# Side-chain replacements in a minibinder against SpoU rRNA methylase

The target was SpoU rRNA methylase from Actinomycetes.

Target sequence: MAEPEPNEPSLASRLRLAVVRLNRRLRAQRTNSSVTLTQVSALSALRKCGPLTPGELAAKEGVQPPSMTRVIAALEDYGFVSRRPHPTDGRQAIVELTEQGTAYLRAEVSAREAWLDSRLAELDDDDRELLARAAEIIDRMAGQ

Starting binder: GDDDDLNRLILLLYLTLAIIAKARGDGERFDRLFVSFRRFAGANGVEGEEYEDTFFLFIALRLD

The two are predicted to dock like this:
């Protein structure tokens, strides 16, 4: 048994490793799907913001309009979104979630939330409070 | 490698800032952080399970 290393892992290294371990456990809750992550992100934007034009969705997601057009087409083929005429501009469409798209998105999130909630519920109040204070400290370190 | 370790730290920073933006009700900042995270990952070749886990945490936060 060697005595402790004089170069203990830095706080940055310990924090990184903790996040990696947490991320690994969250991965075990992931639903495998042929839906791409860009497609999932677009669904989540529609869920958060409600119906949007393709241009608004492209802007919200920070992607070029032709790329978003392809994303929307794929989601429409899956039955996860539908189009309806824009109320004041007939050249545009409004893209919105279907019930199937909402259910898909809920399933992707629910398993991860349930796992995390269960793990947090296993902590005592002091540890939950410590995590809350750590989040505040990280916010101050980021300068926002 | 060292590049992988740095990328993981940067992903943590994006997620932490997004959590704070969400807690403050700053939806615009949250969305900008999510875009920045995805662009960072694309520019630095961050793919695979670690990217996807962080991505789905962003999705969960956006929908909360």
């Amino acid at each position: 048994m060697a005595e402790p290393e004089p170069n203990e892992p830095s706080l940055a290294s310990r924090l990184r490793l903790a996040v990696v371990r947490l991320n690994r456990r969250l991965r075990a809750q992931r639903t495998n799907s042929s839906v791409t992550l860009t497609q999932v992100s677009a669904l989540s934007a529609l869920r958060k913001c409600g119906p949007l034009t393709p241009g608004e969705l492209a802007a919200k997601e920070g992607v070029q309009p032709p790329s978003m057009t392809r994303v929307i087409a794929a989601l429409e083929d899956y039955g996860f979104v539908s189009r309806r005429p824009h109320p004041t501009d007939g050249r545009q469409a409004i893209v919105e979630l279907t019930e199937q798209g909402t259910a898909y998105l809920r399933a992707e999130v629910s398993a991860r939330e349930a796992w995390l909630d269960s793990r947090l519920a296993e902590l005592d109040d002091d540890d939950r409070e410590l995590l809350a204070r750590a989040a505040e400290i990280i916010d101050r370190m980021a300068g926002q | 490698g060292d590049d992988d370790d740095l990328n993981r730290l940067i992903l943590l920073l994006y997620l932490t800032l997004a959590i704070i933006a969400k807690a403050r009700g700053d939806g615009e900042r949250f969305d900008r952080l999510f875009v920045s995270f995805r662009r960072f990952a694309g520019a630095n070749g961050v793919e695979g399970e670690e990217y996807e886990d962080t991505f789905f945490l962003f999705i969960a936060l956006r929908l909360d």

All structures and binding outcomes described here were predicted by computer, and none was measured.

## Helix 1 and the charged contacts

Trial 1, L15F, probably left the binder's predicted affinity about where it was. Neither leucine nor phenylalanine at this helix 1 position held a steady contact with the target. The starting design remained the incumbent, meaning the best design so far.

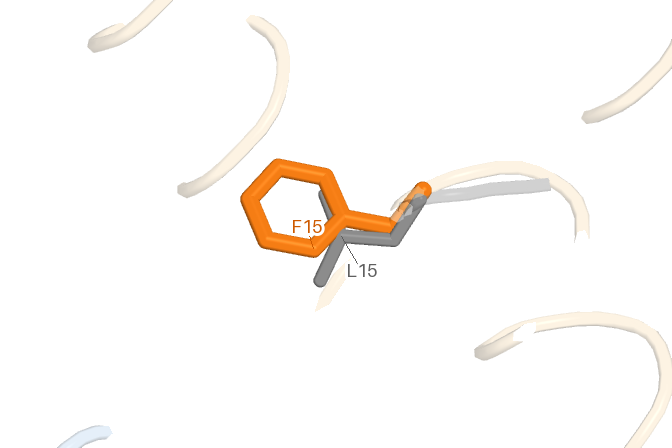
L15F is shown with the old side chain gray and the new one orange; target residues, blue in close-ups, are too distant to appear here. Each close-up shows one of several predicted models, with close polar atoms joined by dashes; the text goes by what most predictions agree on, which may be fewer bonds.

Trial 2, L12F, registered as no real change from the incumbent in predicted binding. Like the leucine before it, the binder's Phe12 found no lasting partner on the target, and it was not kept.

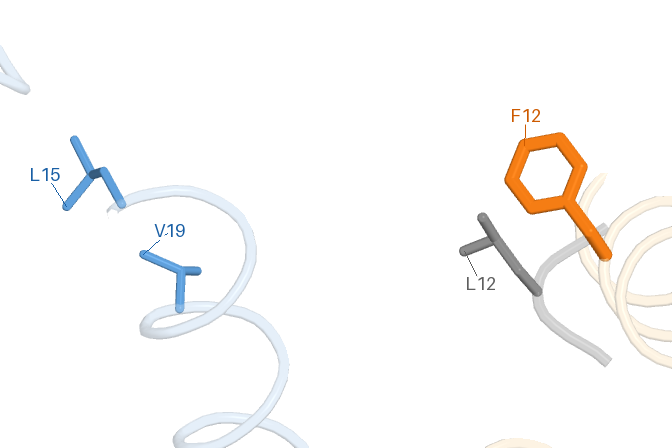
L12F is shown with target Leu15 and Val19.

With R38I+E49W+E52D, trial 3 ranked far below the incumbent as a predicted binder. Binder Arg38, Glu49 and Glu52 had formed salt bridges with target Glu61, Arg27 and Arg30, respectively. Removing two of those charges and shortening the third side chain plausibly disrupted the pairing, but the variant could not be placed reliably, and no single replacement could be blamed.

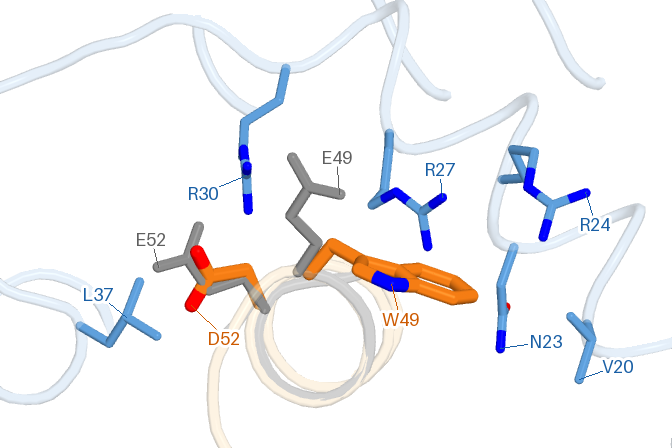
E49W and E52D are overlaid on the earlier pose, near target Arg27, Arg30 and Leu37.

Predicted affinity for L9E, in trial 4, was essentially unaltered. The replacement put a negative charge on helix 1, but neither side chain engaged the target consistently, and the incumbent stayed.

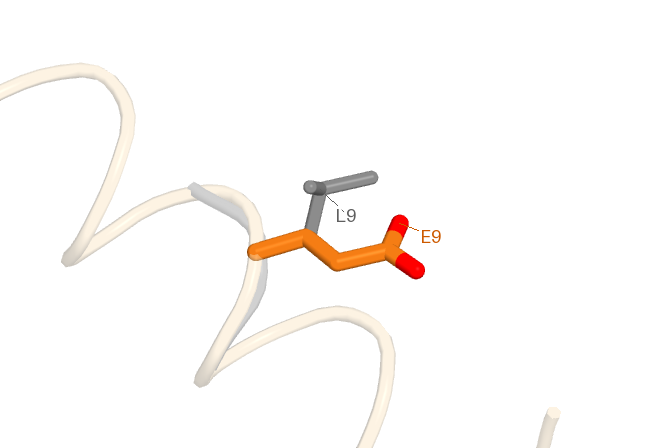
L9E is shown with no target residue near enough to draw.

Trial 5 built R38V from the incumbent, and the variant was predicted to be the weaker binder. From helix 2, Arg38 had hydrogen-bonded to target Ser41 and the backbone of target Glu61, while pairing with that glutamate's charge. Valine is short and nonpolar and can do none of this. That likely explained the decline, although the model settled on no dependable arrangement.

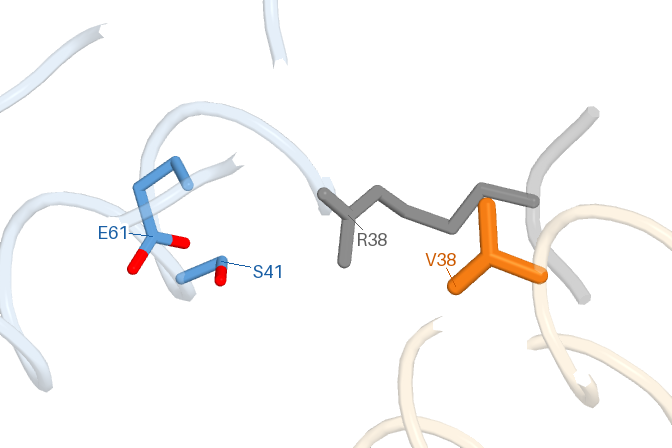
R38V is shown with target Ser41 and Glu61.

Trial 6 modified the binder through L9E+L12F+G27E, and its computed affinity rose. Binder Glu9 now formed a salt bridge with target Arg16, while Phe12 still had no steady partner. On helix 2, Gly27 had only grazed target Lys48, whereas Glu27 packed against it and paired with its charge.

Adding acids opposite basic residues offered a reasonable explanation. However, G27E was never tried alone, so it could not take the credit, even though its companions had each been neutral. All three replacements were carried forward in the new incumbent.

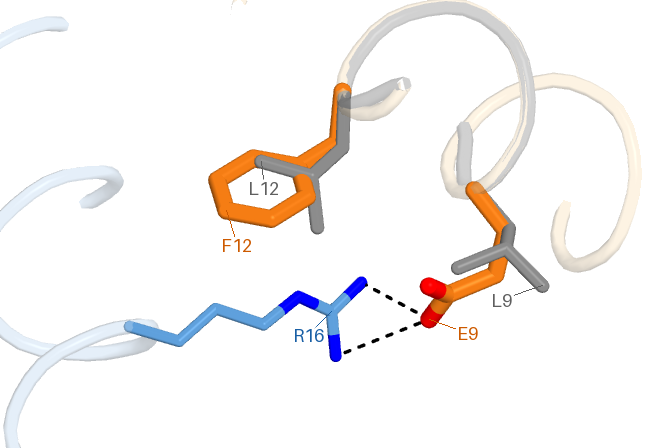
L9E and L12F are shown with target Arg16.

## Helix 3 and its neighbours

In trial 7, E27Q+F56E+I59Y was predicted to leave the binder holding the target far less tightly. No trustworthy complex emerged, so only the old contacts offered clues. Binder Gln27 lacked the charge that had paired with target Lys48. Glu56 put an acid where a ring had rested on target Arg30, Leu37, Glu108 and Arg112, and Tyr59 added bulk where isoleucine had met target Val40 and Ser44. Any of these could have hurt.

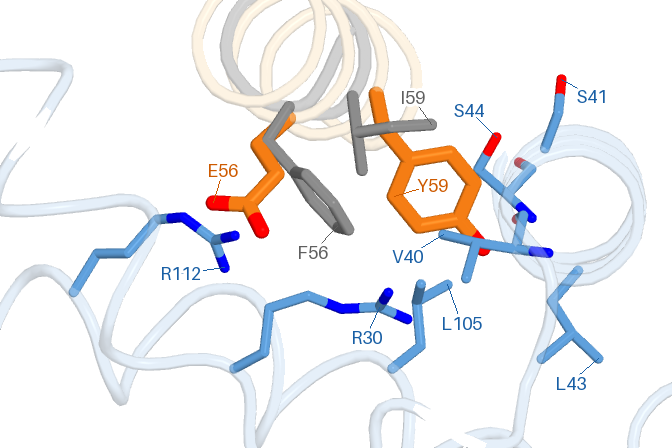
F56E and I59Y are overlaid on the earlier pose, near target Arg30, Val40, Ser44 and Arg112.

Trial 8, K22T+R39H+F56Y, was a regression from the incumbent in modelled binding. Binder position 22 had no steady contact before or after. Arg39 had hydrogen-bonded to the backbone of target Gly62, which the shorter histidine scarcely reached. Binder Tyr56 kept the packing on target Leu37 and Arg112 but lost that on Arg30 and Glu108. New contacts elsewhere, including a salt bridge from binder Glu52 to target Arg30, apparently did not compensate.

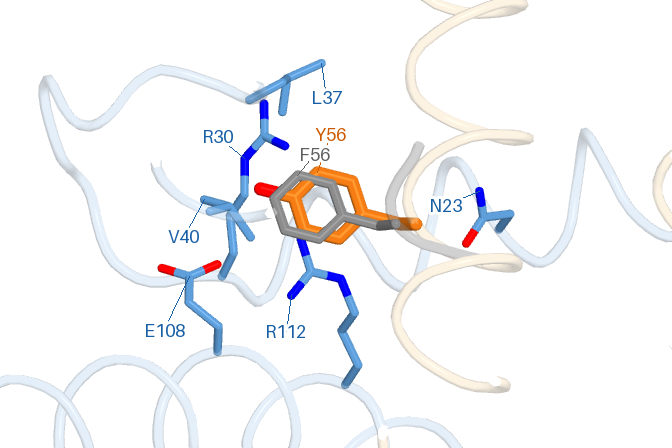
F56Y is shown with target Arg30, Leu37, Glu108 and Arg112.

With K22R+F56S+R62P, trial 9 fell far below the incumbent in predicted binding, and its placement was uncertain. Binder Arg62 had hydrogen-bonded to target Ser44 and the Ser41 backbone, lain against Ser44, Ala45 and Lys48, and paired with Glu61. Proline could not reproduce that network and may have distorted the end of helix 3. Serine at binder position 56 also gave up the ring's broad packing surface.

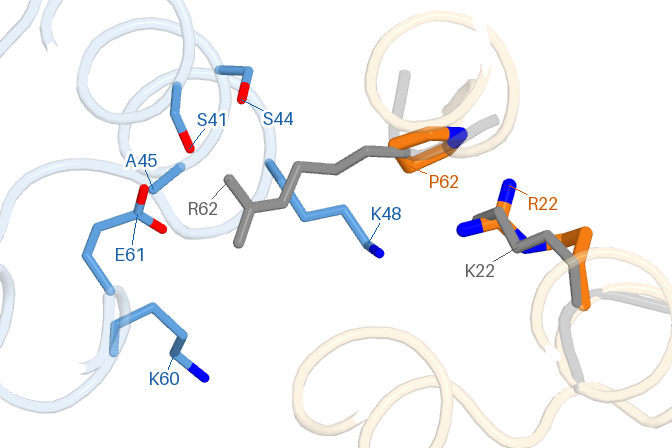
R62P and K22R are overlaid on the earlier pose, with target Ser41, Ser44, Lys48 and Glu61.

Expected affinity for R38S+D53Q+I59M, in trial 10, was severely compromised. The replacements removed the charges by which binder Arg38 had paired with target Glu61 and binder Asp53 with target Arg27. They also put a flexible methionine where a branched isoleucine had met target Val40 and Ser44. The lost salt bridges were a plausible cause, though there was no reliable structure to confirm it.

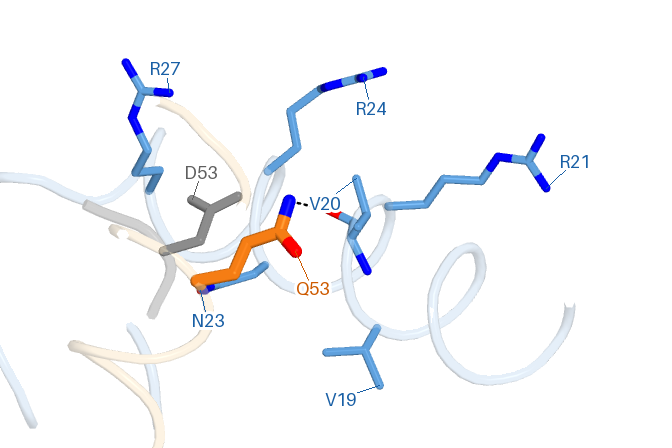
D53Q is shown with target Asn23, Arg24 and Arg27.

The K22D+A23N+D53E variant of trial 11, built from the incumbent, was the weaker binder in the prediction. Binder Asp53 had made a backbone hydrogen bond with target Asn23 and a salt bridge with target Arg27, packing against both. Glu53 kept only the packing on Arg27. The binder shifted, its Leu57 left target Asn23, and its position 23 lost a faint touch on target Gln144, while Asp22 made no steady contact. Since glutamate preserved the charge at position 53, side-chain length may have mattered, but this was not isolated.

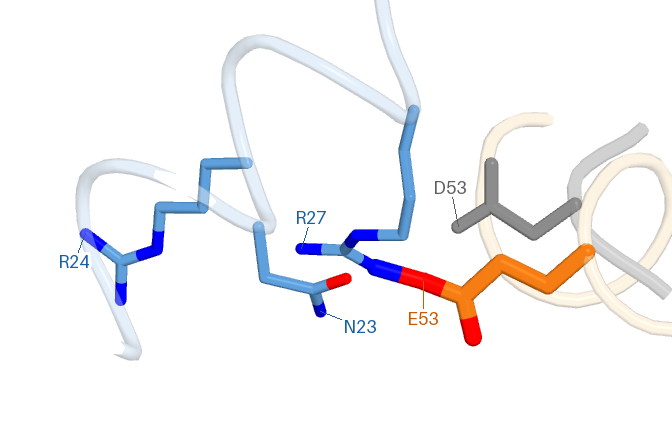
D53E is shown with target Asn23, Arg24 and Arg27.

Trial 12 changed the binder through R38Y+F56Q+L63M, and its modelled affinity fell sharply. The binder again lost both the charge of Arg38 and the ring of Phe56, along with the leucine that had rested on target Ser44, Arg47 and Leu105. Without a credible bound arrangement, the contacts could not show how much the milder leucine-to-methionine swap mattered.

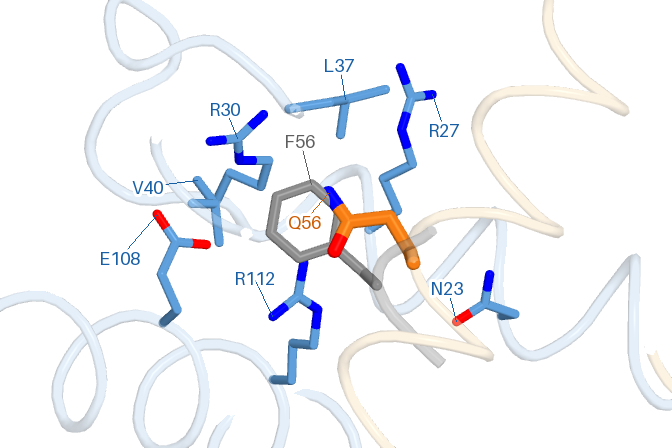
F56Q is shown with target Arg30, Leu37, Glu108 and Arg112.

In trial 13, E27T+E52K+R62D probably left the binder much weaker, with no convincing complex predicted. Binder Thr27 could not form a salt bridge with target Lys48. The charge reversals would have put binder Lys52 near target Arg30 and binder Asp62 near target Glu61 in the old arrangement, so repulsion may have added to the loss.

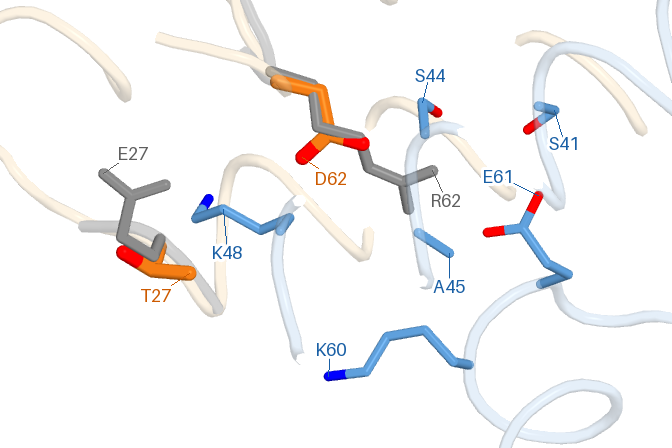
R62D and E27T are overlaid on the earlier pose, near target Ser44, Lys48 and Glu61.

## Around target Leu37 and the flanking surfaces

Trial 14, F55L, was a large improvement on the incumbent in predicted binding. On helix 3, Phe55 had lain against target Leu37, Val40 and Ser41, whereas Leu55 touched only Leu37. Binder Arg38 gained packing on target Glu61 and Gly62 but lost its hydrogen bond to the Glu61 backbone, and binder Glu52 came against target Arg27. Binder Glu27 and Val35 stopped packing on target Lys48 and Glu61, respectively.

As the only replacement, F55L earned the credit, yet this exchange of contacts did not readily explain so large a gain. Perhaps the smaller side chain let the helices settle more comfortably. The variant became the incumbent.

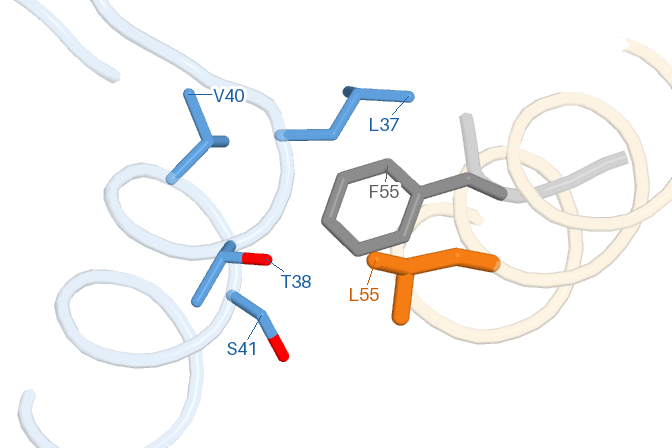
F55L is shown with target Leu37, Thr38, Val40 and Ser41.

With D53W+I59F+R62N, trial 15 was expected to bind far more weakly than the incumbent, and its position on the target was unresolved. Tryptophan removed the acid that had by then paired with both Arg24 and Arg27 of the target. Binder Phe59 may have crowded target Val40 and Ser41, while Asn62 lacked the reach and charge that arginine had offered target Glu61.

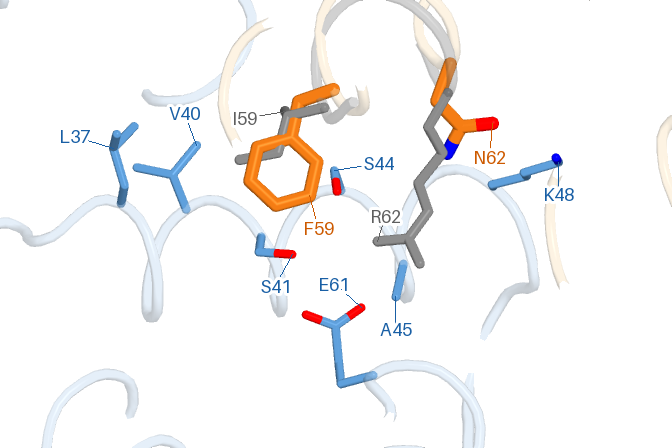
R62N and I59F are overlaid on the earlier pose, near target Val40, Ser41, Ser44 and Glu61.

Predicted affinity for L15F+E49D+F56Y, in trial 16, was improved. Where binder Leu15 had made no steady contact, Phe15 lay against target Val19, Val20 and Asn23. Binder Asp49 preserved the salt bridge to target Arg27, and Tyr56 kept target Leu26, Arg27 and Leu37 while losing Asn23 and Arg112. Binder Phe12, Ala23 and Arg24 gained packing on target Val20, Ala142 and Gly143, respectively, although Arg38 lost its hydrogen bond to target Ser41.

Broader engagement of helix 1 may have driven the gain. Since L15F had been neutral alone and F56Y had appeared in a losing combination, their effects seemed to depend on the surrounding sequence. All three replacements were kept.

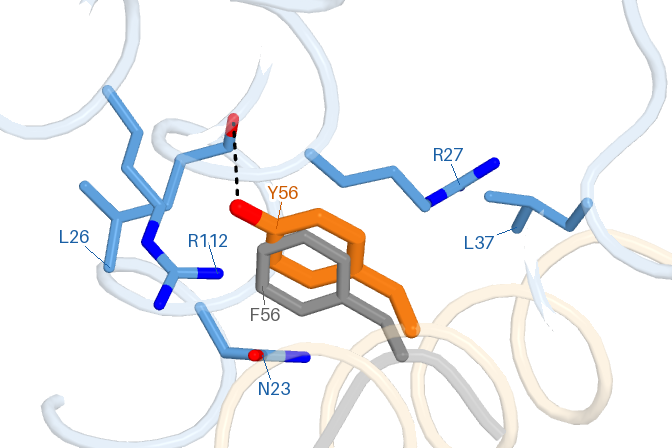
F56Y is shown with target Leu26, Arg27 and Leu37.

## The interface as a whole

The best design overall came from trial 16. It carried L9E+L12F+L15F+G27E+E49D+F55L+F56Y and ranked far above the start in predicted binding, with a confidently modelled interface.

Final binder: GDDDDLNREILFLYFTLAIIAKARGDEERFDRLFVSFRRFAGANGVEGDEYEDTLYLFIALRLD

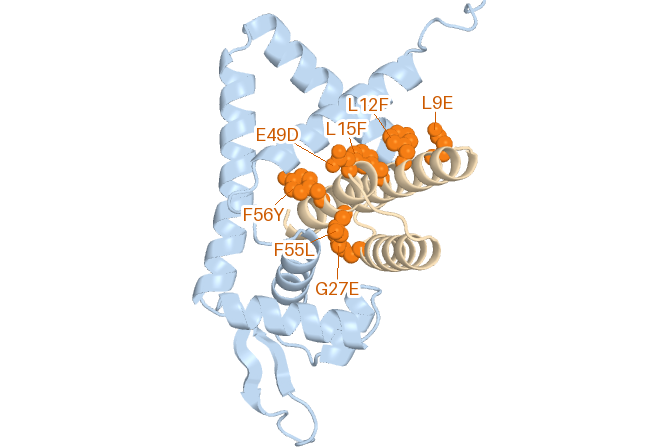
The final complex is shown with the target pale blue, the binder pale orange and the side chains that differ from the start as orange spheres.

The predictions favored acids facing the target's basic residues: binder Glu9 opposite Arg16, Glu27 and Asp31 opposite Lys48, Asp49 opposite Arg27, and Asp53 opposite Arg24 and Arg27. They also favored arginines at binder positions 38 and 62, both paired with target Glu61, although only Arg38 was tested alone.

For packing, they favored leucine over phenylalanine at binder position 55, alongside an aromatic ring at 56 and isoleucine at 59, all gathered around target Leu37. In that setting, binder Phe12 and Phe15 covered the patch around target Val20.

The predictions argued against stripping or reversing the paired charges. More tentatively, because these replacements came only in combinations, they disfavored a longer side chain at binder position 53, a nonaromatic polar one at 56, a bulky ring at 59 and proline at 62.